User: The target is a bacterial Clan AA aspartic protease: MQGIIDKNLVPKIQGVFVVGRKNWIPLDTVLDTGFNDEFCLPRKYFDECDLRFVGTDKYVLANGATVTEAIYLGTIVIDNTLLTALVSLTDDHKALIGTRLLDGKIATLDFKTYEVIVEE

The starting nanobody, numbered sequentially, is: DVQLVESGGGLVQPGGSLRLSCAYSGSLGNKYVVDWYRQAPGKERELVAGILYRGIGYADSTNYADSVKGRFTISRDSAKNTVYLQMNSLKPEDTAVYYCNADVITRGIRYSYWGQGTQVTVSS

Co-folded model of the target and the binder:
């Protein structure tokens, strides 16, 4: 996968979609090394996708509070390849690629050329 | 090819307990969901409980239908290639054929497998 670092210094991955019932839905997608799961989808797309609920996850915040979030199975597209991924939801408009999808890969964030490259 | 075989069903009195087993052939790998479904006569199949496995070092995630929460417990034993459904405080409305389903994700591809089912009858 590849992308750019935008004008706000946010690493983005290009060509990411979620598979909806009617078509592939293009996603404004952040590569987020602080997100330690697989994929986060904007909630506004939930009703357009056949996401299967598979469980919940708990996160412990810096203040010790616990947050419970639903986990779904969904299909995303990266590099024109369909992938079944574990998906959580966000109220933000941007999707996230998390470190679980980077595991076993080399991610390069180049703040000189403003390029993002993820290699096998 | 993964095969699932359910066992542990039978006839039990109200308030009794049963333990269902879902034995699977081979490995489910590092990312899978095992669900128990049930179907009573004349009703649609419904999800009862599920367990998500994401690999060593990650806690399993479990979920339950409201009708069984607090009475049923799903667990897994990967050394025995088995997922269990412990059913306590059984009621006549729990009478159904119980089915095991596994969704296995390998290299981003989902594979789905079903067992043949096991009968649970809760009756005086």
């Amino acid at each position: 996968m590849q992308g750019i670092i935008d004008k706000n210094l946010v690493p983005k991955i290009q060509g990411v979609f979620v598979v909806g019932r009617k078509n592939w839905i293009p996603l404004d997608t952040v590569l987020d090394t602080g997100f330690n799961d697989e994929f986060c989808l904007p909630r506004k797309y939930f009703d357009e996708c056949d996401l299967r609920f598979v469980g919940t996850d708990k996160y412990v915040l810096a203040n010790g509070a616990t947050v419970t979030e639903a986990i779904y199975l969904g299909t995303i597209v990266i590099d024109n390849t369909l992938l079944t991924a574990l998906v959580s939801l966000t109220d933000d408009h941007k999707a996230l690629i998390g470190t679980r999808l980077l595991d076993g890969k080399i991610a390069t964030l180049d703040f000189k050329t403003y390029e993002v490259i993820v290699e096998e | 090819d993964v095969q699932l075989v359910e066992s542990g069903g039978g006839l039990v009195q109200p308030g009794g307990s049963l333990r269902l087993s879902c034995a699977y052939s081979g490995s489910l790998g590092n990312k899978y969901v095992v669900d128990w479904y049930r179907q009573a006569p004349g009703k649609e199949r419904e999800l009862v409980a599920g367990i998500l496995y994401r690999g060593i070092g990650y806690a399993d995630s479990t979920n339950y239908a409201d009708s069984v929460k607090g009475r049923f417990t799903i667990s897994r034993d990967s050394a025995k290639n088995t997922v269990y459904l412990q059913m306590n405080s059984l009621k006549p409305e729990d009478t159904a054929v119980y089915y095991c389903n596994a969704d296995v994700i390998t290299r981003g591809i989902r594979y789905s497998y079903w067992g043949q089912g096991t009968q649970v009858t809760v009756s005086s």

Every structure and binding outcome here is a prediction from modelling, not a measurement.

The first round makes D35Y/L52F. Binder D35 forms a salt bridge with target R52, and binder L52 rests against target V54, I71 and L86. What happens?

Model: Predicted affinity is far lower, and no reliable pose emerges. Losing the charge pair, crowding a hydrophobic patch with phenylalanine, or both could be responsible. The starting design remains the reference.

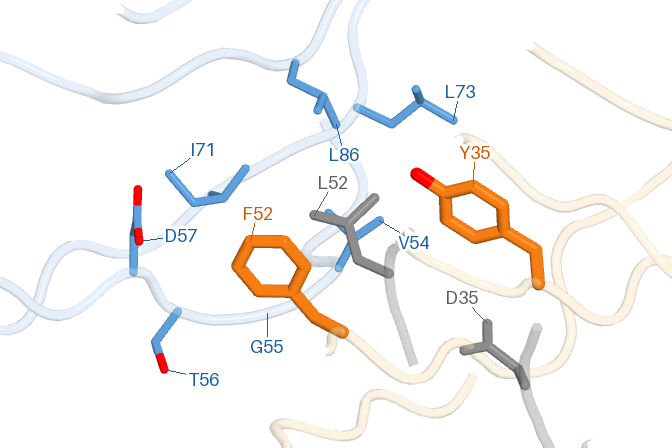
L52F and D35Y near target V54, I71 and L86, with old side chains gray, new ones orange and target residues blue. These views use one predicted model apiece and draw its polar contacts as dashes; the discussion ignores those that don't recur across predictions.

User: Next is L52F/R54K/I105T/R110S. Besides L52, this changes R54, which pairs with target D57 and touches L86, and I105 and R110, which both lie on target L73 and T84.

Model: Computed binding goes down sharply, again without a dependable pose, so the reference stays. The smaller residues at 105 and 110 may give up nonpolar surface, though L52F is common to both rounds.

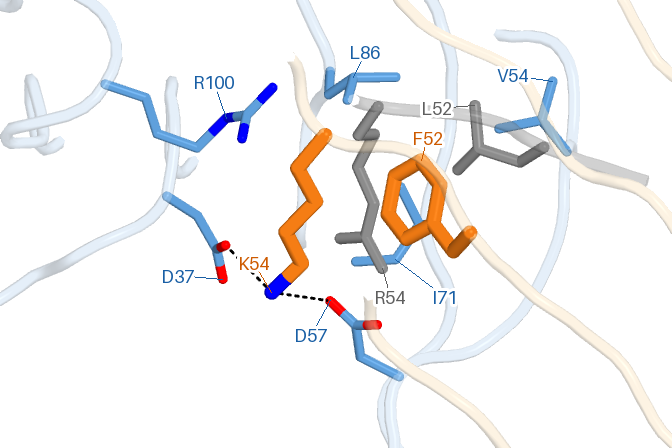
R54K and L52F near target V54, D57, I71 and L86.

User: What about V33I/N101Y? V33 touches target V54, while N101 only grazes target R52.

Model: Predicted affinity is higher, and this becomes the reference. I33 reaches target L73 as well as V54, and Y101 lies against target R52. Either larger side chain may fill spare room.

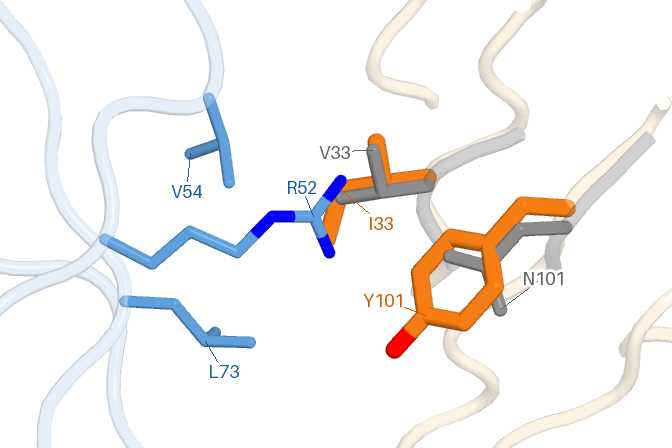
V33I and N101Y with target R52, V54 and L73.

User: Then comes I33V/Y58V. I33 has those two contacts, and Y58 leans on target R100 and hydrogen-bonds to the target's N36 backbone.

Model: The pair is predicted to be advantageous and is carried forward. V33 loses target L73 and V58 scarcely reaches R100, so the contacts don't explain the gain. Isoleucine at 33 appears dispensable.

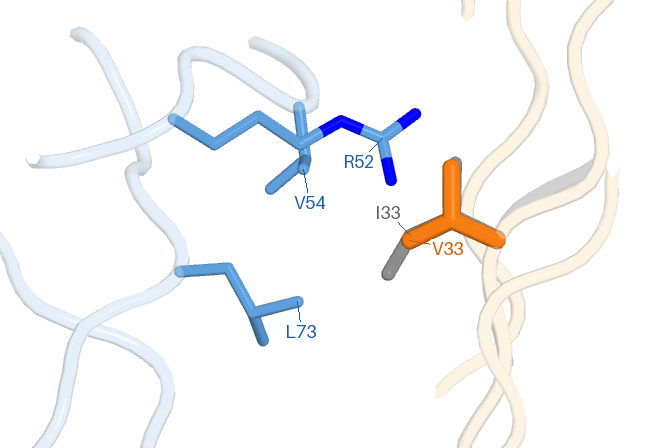
I33V beside target R52, V54 and L73.

User: How does K31T/L52I/D103S/G108N fare? K31 and D103 form salt bridges with target E38 and R52, respectively. L52 touches target I71 and L86, and G108 makes a backbone-to-backbone hydrogen bond with target T84.

Model: Computed binding goes down steeply, and the model cannot place the binder with confidence. Removing two salt bridges is a plausible cause, though no edit is isolated. The reference holds.

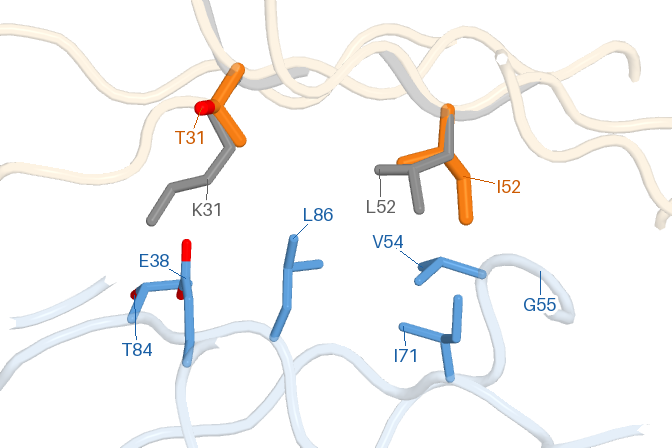
L52I and K31T, laid onto the reference pose, near target E38, I71 and L86.

User: And G108Y/R110L? G108 has that backbone bond, while R110 touches target T84 and sits near the like-charged target R52.

Model: This is predicted to be very damaging and is dropped. Y108 meets target T81 and L83, and L110 meets L73. The backbone bond to T84 passes to binder R107, now close to the positive target K105, and binder N63 loses its bond to the target's V54 backbone. The CDR3 loop seems to slip along the target strand.

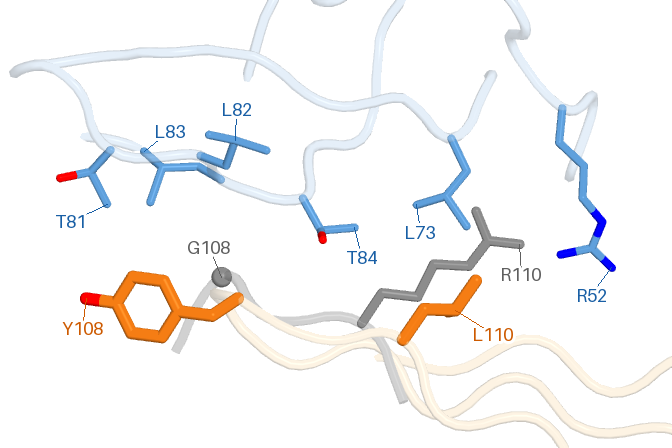
G108Y and R110L near target L73, T81, L83 and T84.

User: Now N30S/V58Y/G108Y. N30 has no lasting contact, V58 brushes target R100, and G108 bonds to target T84.

Model: Predicted affinity is lower, leaving the reference in place. Yet Y58 hydrogen-bonds to target N36, D37 and R100, and Y108 keeps the T84 bond while touching target L83 and L101. S30 stays clear of the target. These contacts don't account for the decline.

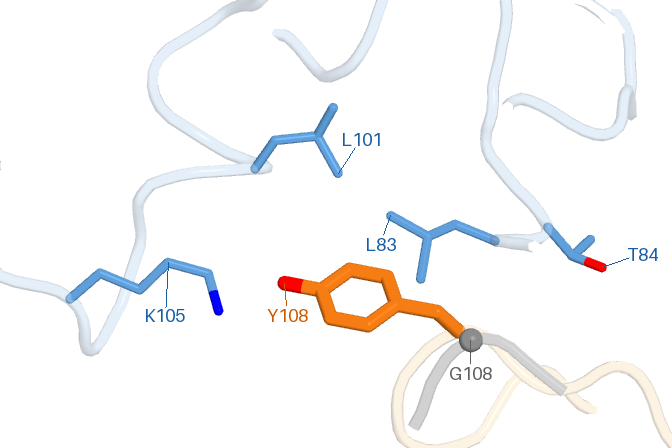
G108Y among target L83, T84, L101 and K105.

User: What of V58Y/R107D/G108Y? V58 and G108 start as before, and R107 has no consistent target contact.

Model: Computed binding goes up, making this the reference. Y58 hydrogen-bonds to target D37 and R100. Y108 nestles against target L83 and L101, keeps the T84 bond and adds one to the R100 backbone. D107 makes no steady contact, but a negative charge may suit the neighborhood of target K105. The previous round differs at both 30 and 107, so that is only an inference.

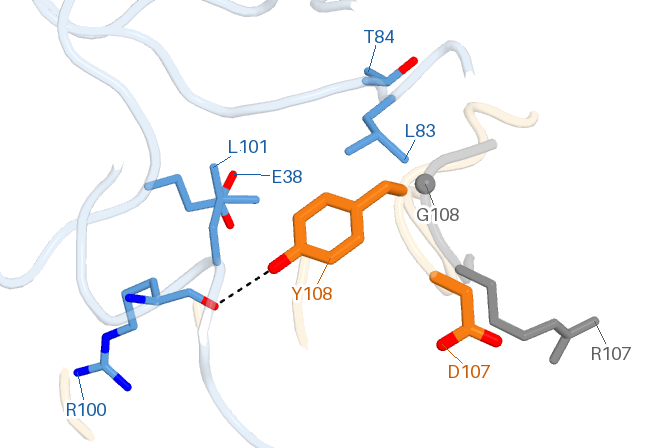
G108Y and R107D near target L83, T84, R100 and L101.

User: The next round is D103E/R110Y. D103 pairs with target R52 and touches L73; R110 lies on target T84.

Model: Predicted affinity is much lower, so neither edit is kept. E103 still pairs with target R52 and Y110 touches target L73, but binder D35 loses its own bridge to R52, and Y58 its bond to target D37. The bulkier residues may disturb the arrangement around the target arginine.

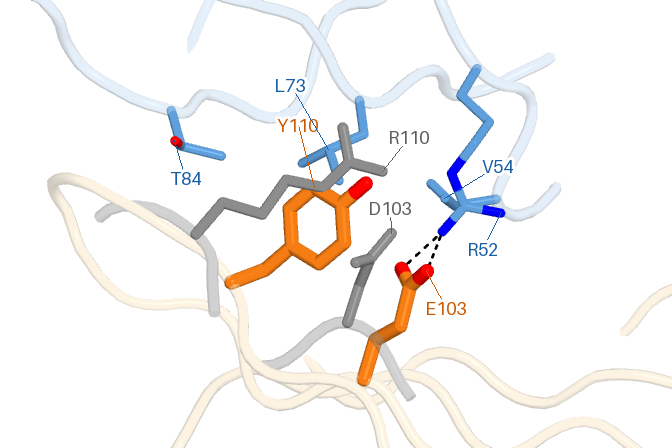
D103E and R110Y around target R52, L73 and T84.

User: And D35E/D103Q/I105V? Both aspartates pair with target R52, and I105 rests on target L73.

Model: The combination is predicted to be damaging, and the reference stands. E35 keeps its salt bridge, but neutral Q103 only touches target L73. V105 trades L73 for target T84, and Y108 loses its bond to target R100. The arginine may prefer two acidic partners.

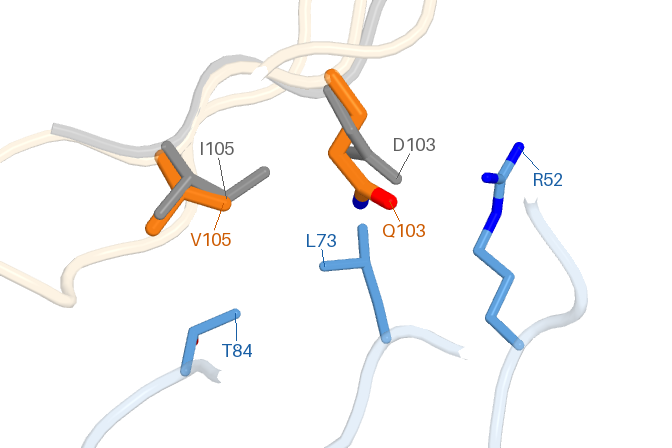
D103Q and I105V beside target R52, L73 and T84.

User: What does Y58L/Y108S do? Y58 bonds to target D37 and R100, and Y108 to target T84 and R100 while covering L83 and L101.

Model: Computed binding goes down a long way, and the reference is unchanged. L58 touches target R100 but has no hydroxyl for hydrogen bonding. S108 retains target L83 and T84 but loses L101 and R100, probably because it is too short.

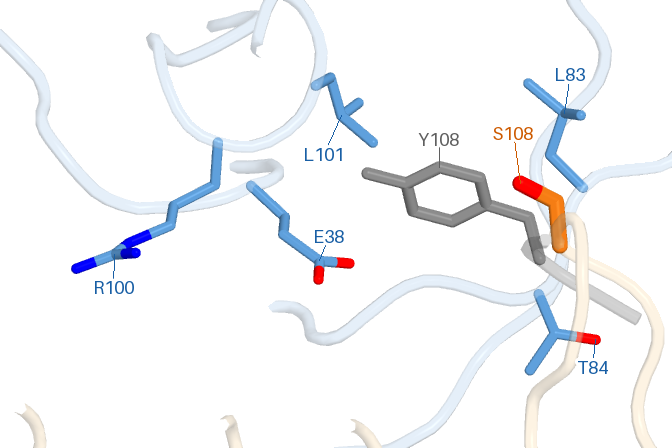
Y108S near target L83, T84, R100 and L101.

User: Next, I56R/T106V/R110L/S112T. Of these, only R110 has a steady contact, with target T84, and it remains near target R52.

Model: Predicted affinity is higher, and all four edits enter the reference. L110 keeps the T84 contact, R56 skims target R100, and V106 and T112 make no lasting contact; Y101 eases off target R52. Removing repulsion from R52 may help, but R110L was also in a design that did badly, so any benefit seems to depend on context.

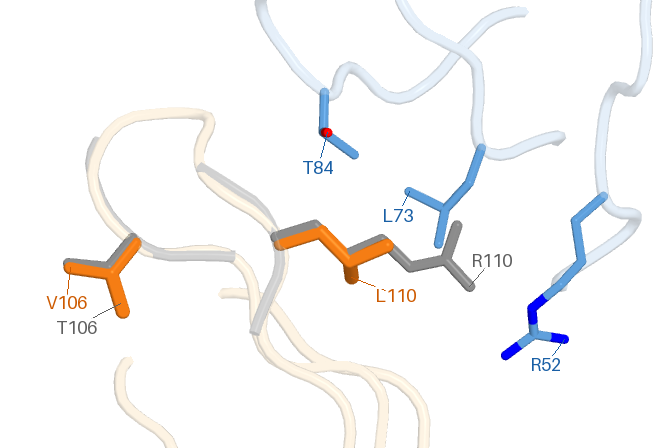
R110L and T106V near target R52, L73 and T84.

User: How about R54L/R56H/Y101F/Y108T? R54 pairs with target D57, R56 and Y101 graze target R100 and R52 respectively, and Y108 spans target L83, T84, R100 and L101.

Model: These are predicted to be strongly damaging and are discarded. L54 touches target L86 and R100 but gives up the salt bridge. H56 has no steady contact, and F101 leans on target R52. T108 loses target L101 and R100, and binder L52 leaves target V54 and I71. The lost charge pair and ring are likely contributors.

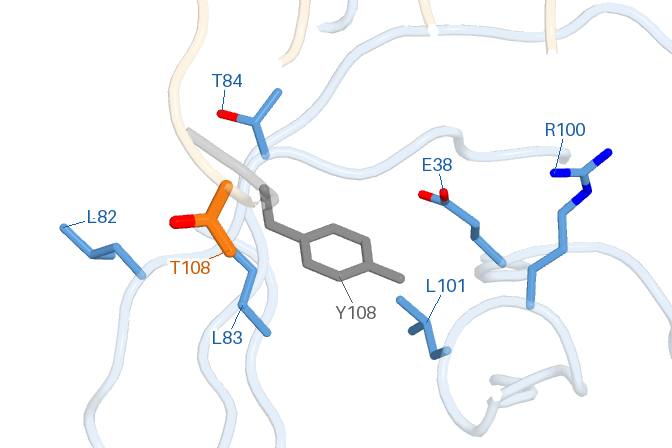
Y108T near target L83, T84, R100 and L101.

User: Then K31M/R54H/Y58Q/Y108K. K31 and R54 pair with target E38 and D57, and both tyrosines bond to target R100.

Model: Computed binding goes down drastically, with no trustworthy pose, so the reference stays. Replacing both basic residues and both rings probably removes too many anchors.

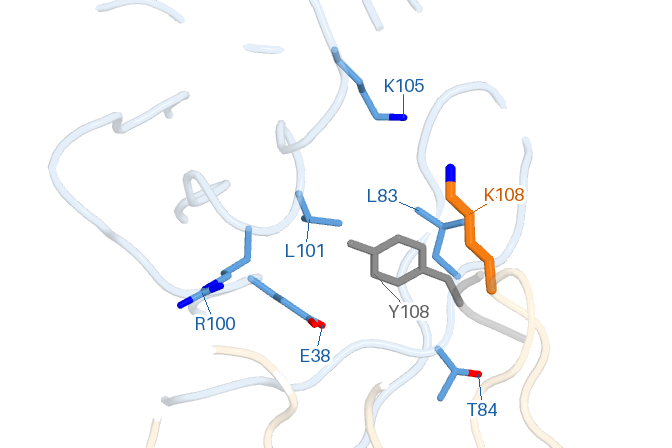
Y108K, laid onto the reference pose, near target L83, R100, L101 and K105.

User: And L52P/Y58L/L110I? L52 sits on target V54 and I71, Y58 bonds to target D37 and R100, and L110 touches target T84.

Model: Predicted affinity is far lower, the pose is uncertain, and the edits are not kept. Proline may distort the backbone at the start of CDR2, while L58 again lacks the hydroxyl.

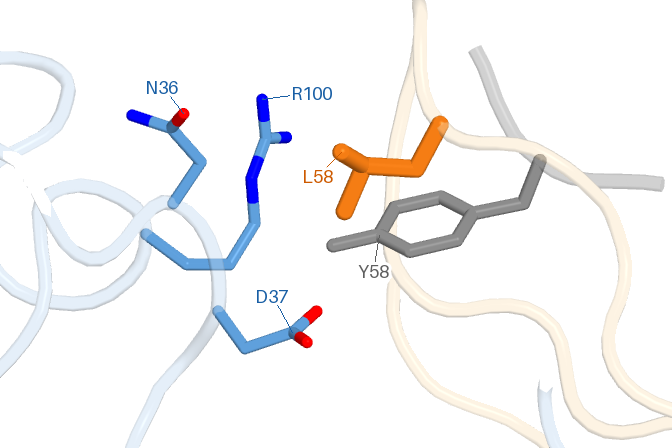
Y58L beside target N36, D37 and R100.

User: Which design is best overall, and what does this target want?

Model: The best comes from round twelve and carries I56R/N101Y/T106V/R107D/G108Y/R110L/S112T. Its predicted affinity is far higher than the start's, with a confidently modelled interface: DVQLVESGGGLVQPGGSLRLSCAYSGSLGNKYVVDWYRQAPGKERELVAGILYRGRGYADSTNYADSVKGRFTISRDSAKNTVYLQMNSLKPEDTAVYYCYADVIVDYILYTYWGQGTQVTVSS

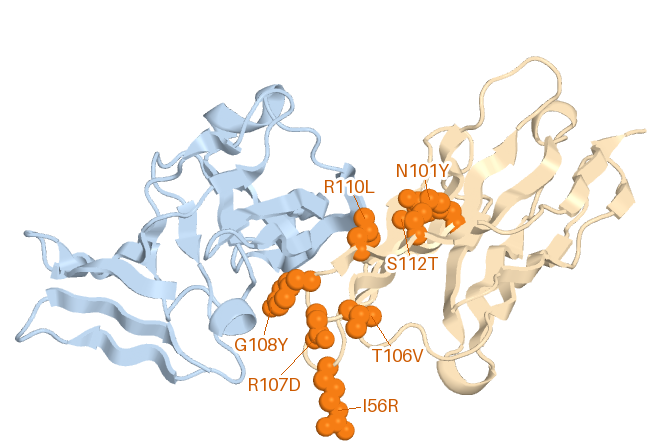
The final complex, with the target pale blue, the binder pale orange and side chains that differ from the start as orange spheres.

The predictions favor matched charges: binder D35 and D103 against target R52, and binder K31 and R54 against target E38 and D57. They favor aliphatic side chains on the target's strands, with binder V33 and L52 on V54, L52 also on I71, I105 on L73 and L110 on T84.

In the best design, binder Y58 bonds to target D37 and R100, and Y108 covers target L83 and L101 while its backbone pairs with T84. Valine at 58 also appears in an improved design, and Y108 improves on glycine only in designs that carry D107.

The predictions argue against replacing L52, removing salt bridges, shrinking Y108 or enlarging D103. Since edits always come in groups, these are patterns rather than isolated effects.